Mutations in a nanobody modeled against archaeal MoaE

A tryptophan near the very start of the target chain is the most distinctive residue of this site, with a large indole ring that can both pack against a partner and donate a hydrogen bond. The target is molybdenum cofactor biosynthesis protein MoaE from a Candidatus Bathyarchaeota archaeon, possibly one domain of the full protein. All structures here are computed, and every effect on binding is a prediction drawn from them, not a measurement.

Target sequence: MWDVKIYEGPVDLPIGQVIASVRENPELDEAGCIALYLGIVRGVSEDGREVESFLVEGDRDEVEKLLRHLAARLEGRWGVIDVRIHLVMGRLSVGDPILLVVVAGEYREDVLQAVKDAVDAIKSLKVLRKTEVLRQGE

Starting nanobody: QVQLQESGGGLVQAGGSLRLSCAASGNIDSIDAAGWYRQAPGKEREFVAGIDNDDTFYADSVKGRFTISRDNAKNTVYLQMNSLKPEDTAVYYCAARVSDTGRKYWGQGTQVTVSS

This is the structural model for those sequences.
Amino acid sequence: MWDVKIYEGPVDLPIGQVIASVRENPELDEAGCIALYLGIVRGVSEDGREVESFLVEGDRDEVEKLLRHLAARLEGRWGVIDVRIHLVMGRLSVGDPILLVVVAGEYREDVLQAVKDAVDAIKSLKVLRKTEVLRQGE
Amino acid sequence: QVQLQESGGGLVQAGGSLRLSCAASGNIDSIDAAGWYRQAPGKEREFVAGIDNDDTFYADSVKGRFTISRDNAKNTVYLQMNSLKPEDTAVYYCAARVSDTGRKYWGQGTQVTVSS
Repeated sequence: MWDVKIYEGPVDLPIGQVIASVRENPELDEAGCIALYLGIVRGVSEDGREVESFLVEGDRDEVEKLLRHLAARLEGRWGVIDVRIHLVMGRLSVGDPILLVVVAGEYREDVLQAVKDAVDAIKSLKVLRKTEVLRQGE
Repeated sequence: QVQLQESGGGLVQAGGSLRLSCAASGNIDSIDAAGWYRQAPGKEREFVAGIDNDDTFYADSVKGRFTISRDNAKNTVYLQMNSLKPEDTAVYYCAARVSDTGRKYWGQGTQVTVSS
């Protein structure tokens, strides 16, 4: 029910399959909105430096459990119909996908807030170490 | 079509115990994941406990008091609630994902009332 997956990357995320699975949810007749967030590796850090690669590390089992907790809490908090979280770990190149969040629900305000809260929580997750590997001498 | 039915709710005194059951009916193979949620009057629905394969997880407010479990032979999910408090009073809902459809289903809810 909480479709949470961790991938060893680099890998393409199965966006079409995840959305198709959401659309087969028996409660989808009550949905007015499906929102999707796709996080990708930026080529420029927030301070303007060139990014060579992006390293995502953590204990896979611990991260997966915390993401299931997050999905369950968001479903309860916002009353959304479906929450899917797929995360890529490993050394990723610029433009590679990192994170797919898909939320379905009746009202767009709840859905969009659930997506925002999911992304914010994942970005703040201390057991998930994220490192921008900068291009040296540039 | 898959249906979930909760049972085992009722009135209990503080410090008591209840065991909720959530039985899945219809033509299903197994339950992949399941959870319990609760909603008290005037409050938002909140997560209580979940089981995903063999992993269990709990809201902080119920850790150490509640235990979720699953019997795949009966296609049933349980919530053992010990050391109950008045703040545990709510309608308890189960939700489950079945393996053969990948779909999530909700029960209709069962009332739990904890008197002081």

Numbering is sequential along each chain and follows no antibody scheme. Each round makes one mutation in the baseline, the best nanobody so far, and is judged against it. The starting nanobody has no reliable modeled placement on the target.

In round 1, K104D in CDR3 is predicted to be beneficial. The nanobody now takes up a defined position, with Asp104 resting against target Met1. Target Arg84 lies nearby, so exchanging a positive charge for a negative one plausibly suits this spot, although there are no trustworthy lysine contacts for comparison. K104D enters the baseline.

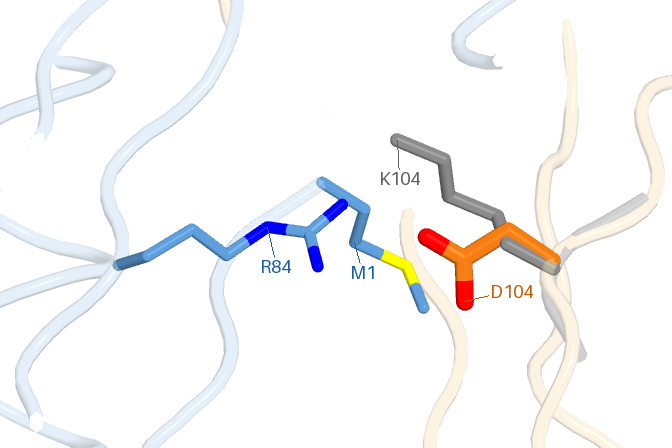
K104D near target Met1 and Arg84, with the earlier binder laid onto the new pose, the old side chain in gray, the new one in orange and target residues in blue. Each close-up shows one of several predicted models, with close polar atoms joined by dashes; the discussion ignores those that don't recur across predictions.

Round 2 makes F57M in CDR2, which is expected to help. Phe57 packs against target Trp2, Arg68, His69 and Ala72, and Met57 keeps all but Ala72 in this model. Elsewhere, framework Arg45 gains a salt bridge to target Glu27. A flexible methionine may fit between the tryptophan and the neighboring helix more easily than a rigid ring, letting the nanobody settle differently. The baseline becomes K104D/F57M.

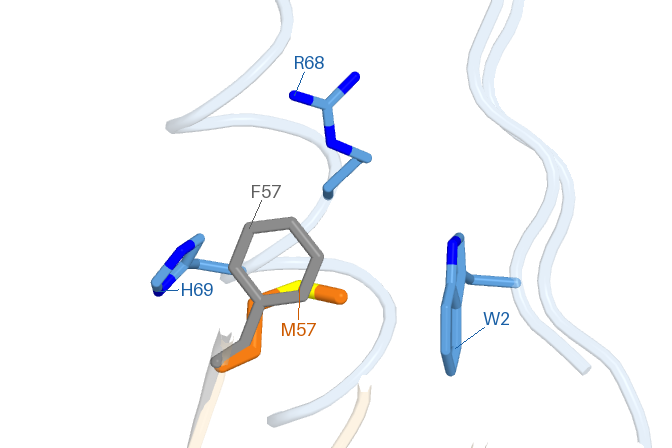
F57M with target Trp2, Arg68 and His69, the earlier binder laid onto the new pose.

D55G, the CDR2 mutation of round 3, is predicted to be strongly deleterious. Asp55 lies against target Lys65 and forms a salt bridge with Arg68, whereas the glycine variant cannot be placed with confidence. The carboxylate probably anchors the loop to this basic stretch of helix, and glycine offers nothing in its place.

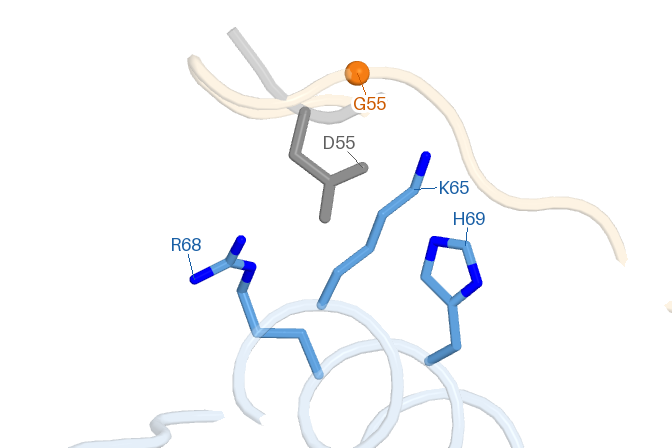
D55G with target Lys65, Arg68 and His69.

In round 4, G50N in CDR2 is expected to hurt considerably. Gly50 only grazes target Trp2, and with asparagine there the binding mode becomes uncertain. The glycine may matter for the room it leaves the indole ring.

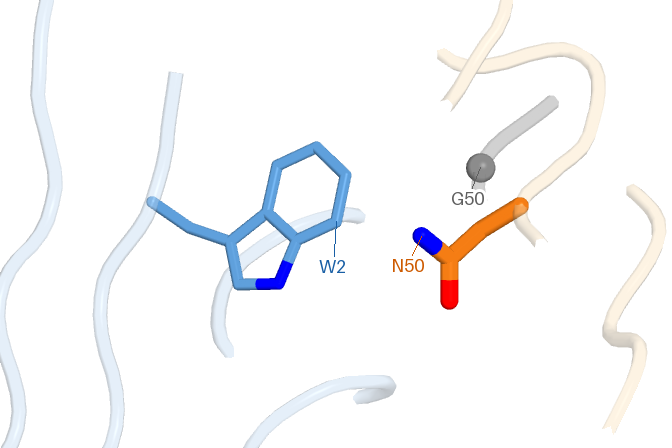
G50N beside target Trp2.

Round 5 tests G35R in CDR1, and the mutation is predicted to be highly deleterious. Gly35 makes marginal contact with target Met1 and Trp2, while the arginine variant has no dependable placement. A long, charged side chain would likely crowd both target residues.

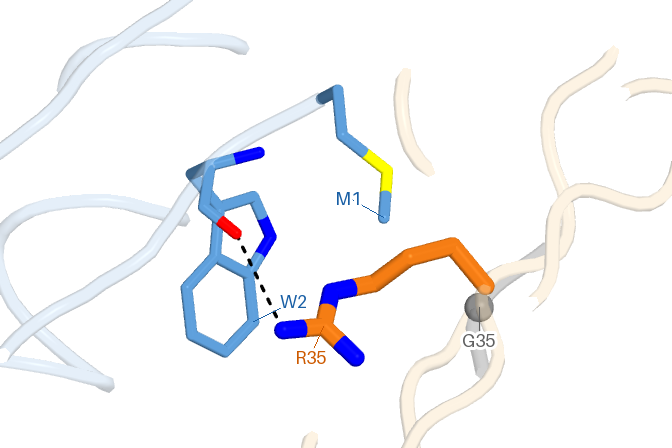
G35R beside target Met1 and Trp2.

Round 6 brings D104S in CDR3, which is expected to hurt. Asp104 packs against target Met1, albeit close to the like charge of Asp82, and Ser104 merely brushes Met1 and Pro26. Binder Asp55 gains a salt bridge to target Lys65, but Tyr37 loses its packing on Glu75, Asp52 its hydrogen bond to Trp2, and Arg97 its packing on Met1. Aspartate appears to hold the wider interface in register, which outweighs any repulsion from Asp82. The baseline keeps Asp104.

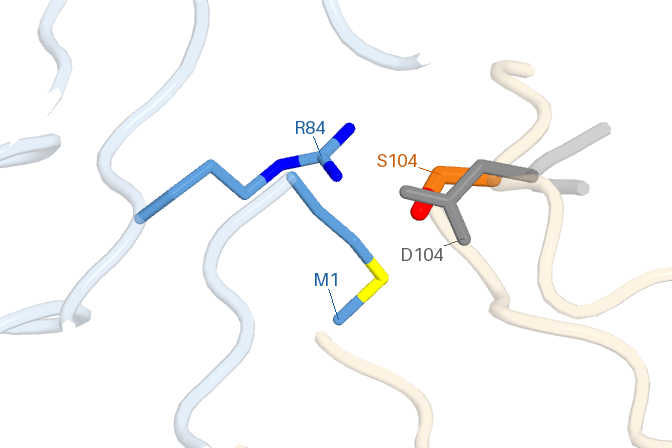
D104S with target Met1 and Arg84.

For round 7 the mutation is I51V in CDR2, predicted to be neutral. Isoleucine and valine each make only glancing contact with target Trp2, so removing a methylene group changes little at this interface. The baseline remains K104D/F57M.

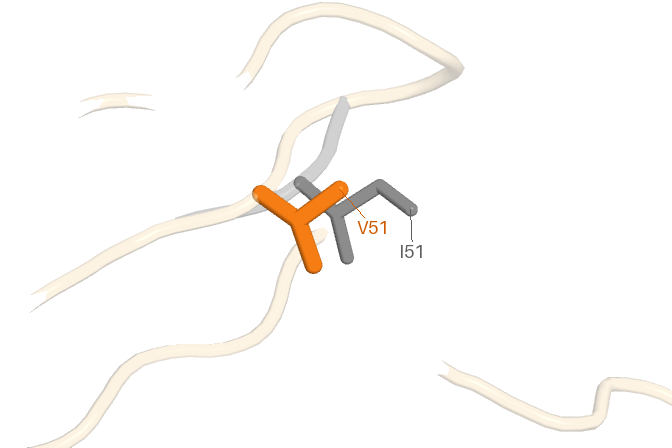
I51V, with no target residue close enough to be drawn.

G50D, in round 8, is expected to hurt severely. The light touch of Gly50 on target Trp2 gives way to a complex that cannot be modeled reliably. Aspartate is about the size of asparagine and fares similarly, which suggests that the added atoms are a problem with or without a charge.

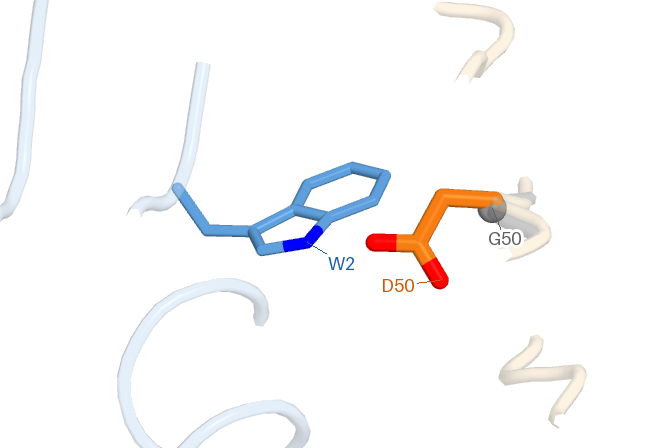
G50D near target Trp2, the variant laid onto the earlier design's pose.

In round 9, R97H in CDR3 is predicted to be strongly deleterious. Arg97 packs against target Met1 and Asp3, hydrogen bonds to the backbone of Trp2 and forms a salt bridge with Asp3, despite sitting near the like-charged Arg84. With histidine, no convincing binding mode remains. Being shorter and mostly uncharged, histidine probably cannot reproduce this grip on the target's first strand.

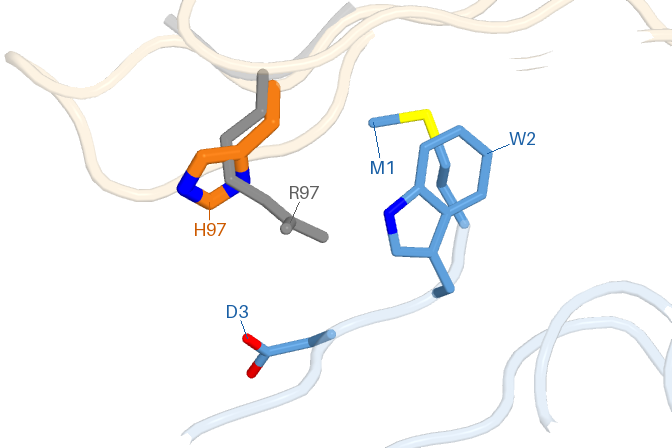
R97H with target Met1, Trp2 and Asp3, the variant laid onto the earlier design's pose.

Round 10 introduces D55W, which is expected to hurt greatly. The aspartate's packing on target Lys65 and salt bridge to Arg68 are replaced by no dependable arrangement. Since the smallest and largest residues both fare badly here, the likeliest common cause is loss of the negative charge.

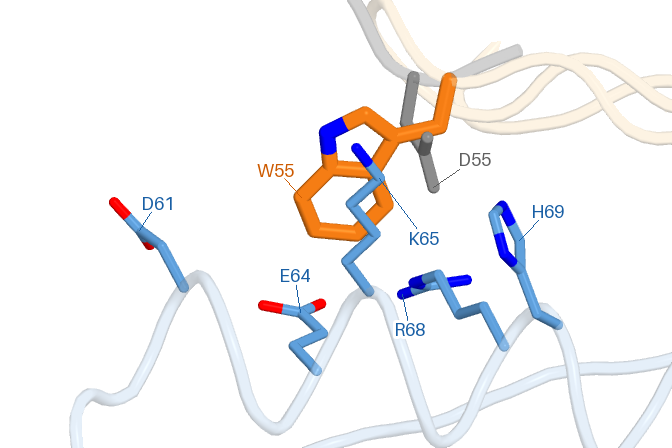
D55W with target Asp61, Glu64, Lys65, Arg68 and His69.

A95R, at the base of CDR3, is the mutation in round 11 and is predicted to be highly deleterious. Ala95 just reaches target Met1, and the arginine variant leaves the nanobody's position unresolved. Target Glu75 and Asp82 are in the vicinity, but there is probably too little space beside Met1 for an arginine to exploit them.

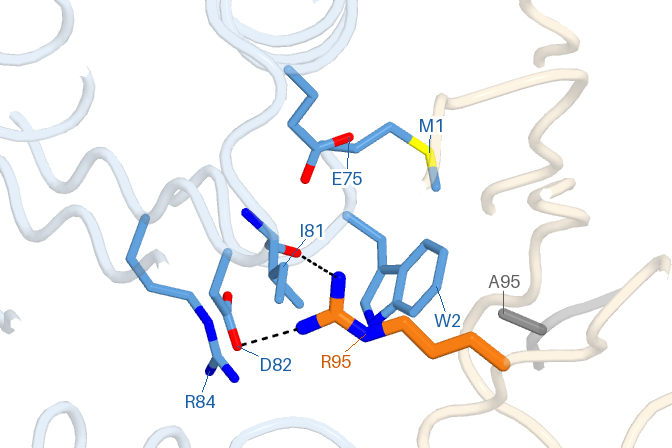
A95R with target Met1, Trp2, Glu75, Ile81, Asp82 and Arg84.

In round 12, G50L is expected to hurt badly. Leucine might seem a natural partner for the target Trp2 that Gly50 skims, yet the variant has no credible docked position. A nonpolar side chain thus fares like the polar ones, strengthening the inference that the constraint is space.

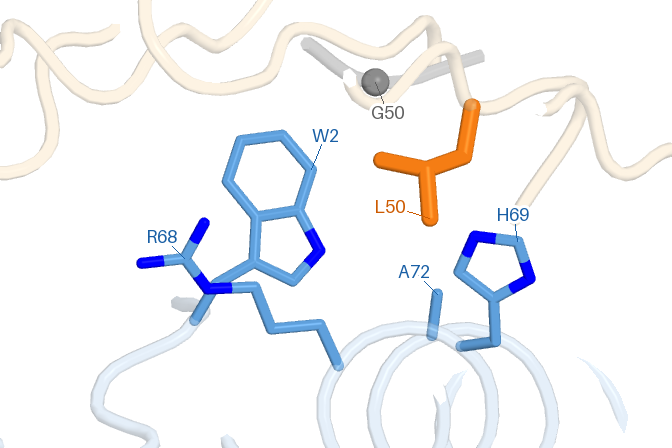
G50L with target Trp2, Arg68, His69 and Ala72.

Round 13 makes G35M, predicted to be strongly deleterious. Where Gly35 lightly contacts target Met1 and Trp2, methionine leaves the complex without a well-defined structure. It is uncharged and flexible but shares the fate of arginine, so bulk is the simplest explanation for both.

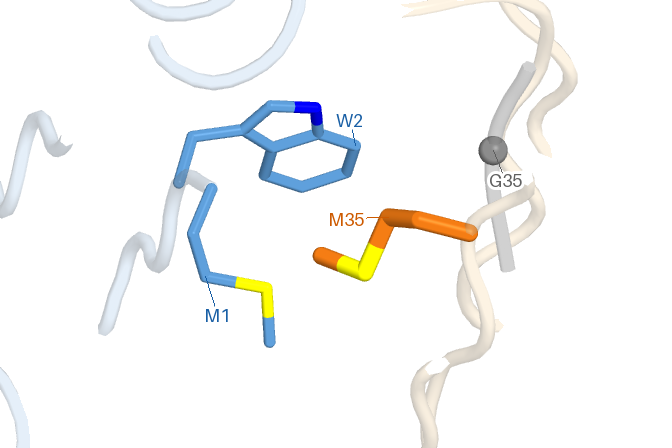
G35M beside target Met1 and Trp2.

R103I in CDR3, tested in round 14, is predicted to be strongly beneficial. Arg103 both packs on target Glu24 and forms a salt bridge with it, while Ile103 retains only the packing. Elsewhere Ala33 now packs against target Trp2, Phe47 against Glu75 and Ala95 against Met1, although Arg97 no longer packs on Met1. The compact, branched side chain may let the nanobody seat more closely around the start of the target chain, a gain apparently worth more than the salt bridge. The baseline becomes K104D/F57M/R103I.

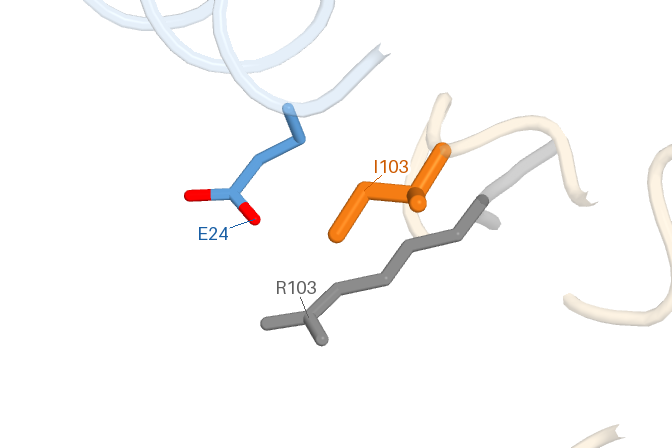
R103I beside target Glu24.

Round 15 applies I51V to this baseline, where it is expected to hurt substantially. Either residue again only grazes target Trp2. Binder Asp52 gains a salt bridge to target Arg68, but Glu44 loses its packing on Tyr107, Phe47 its packing on Glu75, and Asp104 its hydrogen bond to the Met1 backbone. The local contacts do not explain why a mutation that is neutral in round 7 is costly here; an indirect shift in the fit is possible. Ile51 stays.

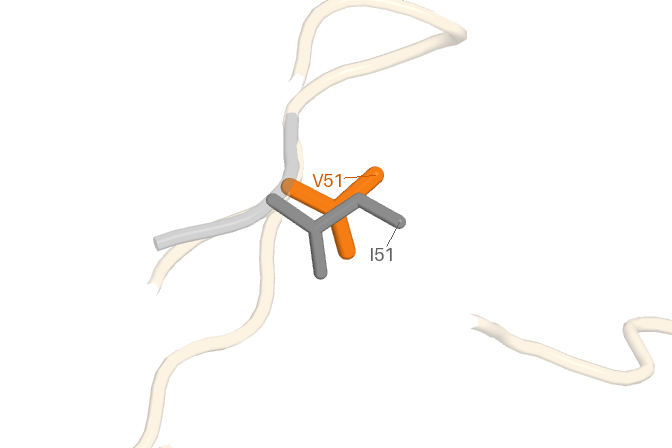
I51V in the round 15 design, with no target residue near enough to be shown.

In round 16, I103G is predicted to be highly deleterious. The packing of Ile103 on target Glu24 dwindles to faint contacts with Ser21 and Glu24. The hydrogen bonds from the Gly102 backbone to target Arg84 and from Asp104 to the Met1 backbone also disappear. The benefit of isoleucine therefore seems to go beyond removing arginine, as its side chain probably supplies packing and steadies the loop.

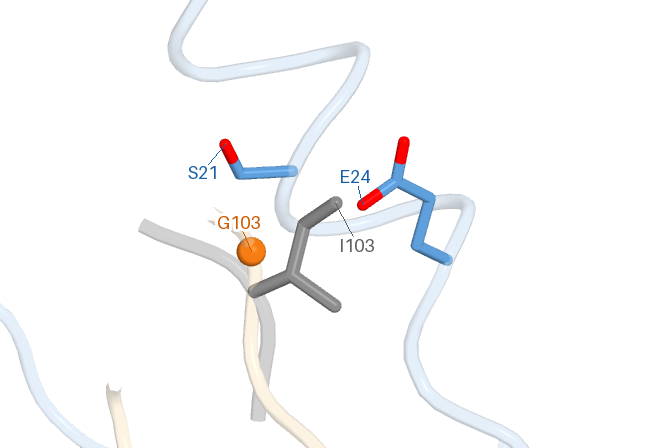
I103G with target Ser21 and Glu24.

Round 17 tests G50F, which is expected to hurt heavily. Gly50 sits at the edge of contact with target Trp2, and the phenylalanine variant cannot be positioned reliably. Any prospect of aromatic stacking seems to be overridden by lack of room, consistent with asparagine, aspartate and leucine at this position.

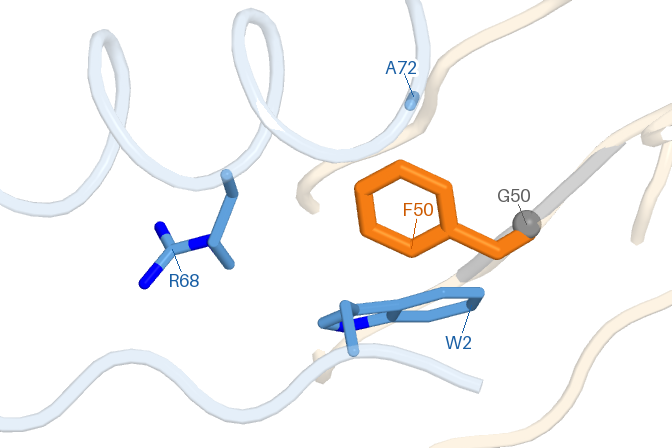
G50F with target Trp2, Arg68 and Ala72, the variant laid onto the earlier design's pose.

The best design overall is K104D/F57M/R103I, from round 14. It is predicted to be far better than the starting nanobody, and its interface is modeled with confidence.

Final nanobody: QVQLQESGGGLVQAGGSLRLSCAASGNIDSIDAAGWYRQAPGKEREFVAGIDNDDTMYADSVKGRFTISRDNAKNTVYLQMNSLKPEDTAVYYCAARVSDTGIDYWGQGTQVTVSS

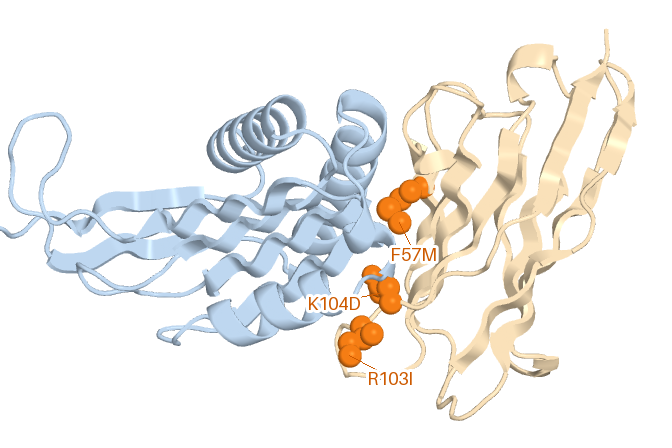
The whole final complex, with the target in pale blue, the binder in pale orange and the side chains that differ from the start as orange spheres.

The predictions favor a binder that makes room for target Met1 and Trp2 and surrounds them with contacts. Glycine is preferred at binder positions 35 and 50, and alanine over arginine at 95. Around this space, binder Ala33, Phe47, Asp52 and Met57 pack against Trp2, with Asp52 also hydrogen bonding to it, while Tyr37, Ala95 and Asp104 pack against Met1. At position 57, flexible methionine is favored over phenylalanine, and in the final model it also touches target Arg68, His69 and Ala72.

Matched charges are favored at the edges of this center. Binder position 55 calls for aspartate, which pairs with target Arg68 and hydrogen bonds to His69. Position 97 calls for the reach and charge of arginine, engaging target Asp3 and the Trp2 backbone. Position 104 does best with aspartate, which in the final model bonds to the Met1 backbone and pairs with Arg84. At position 103, by contrast, a branched hydrophobic side chain against target Glu24 is preferred to either a salt-bridging arginine or glycine. The framework extends the interface, with Tyr37 on target Glu75, Arg45 on Glu27, Glu44 on Tyr107 and Trp106 across Asn25 to Glu27, though none of these is tested by mutation.

The predictions argue against adding bulk at binder positions 35, 50 or 95, removing the charges at 55, 97 or 104, and stripping the side chain from 103. They also favor keeping Ile51, since even valine is expected to hurt once Ile103 is in place.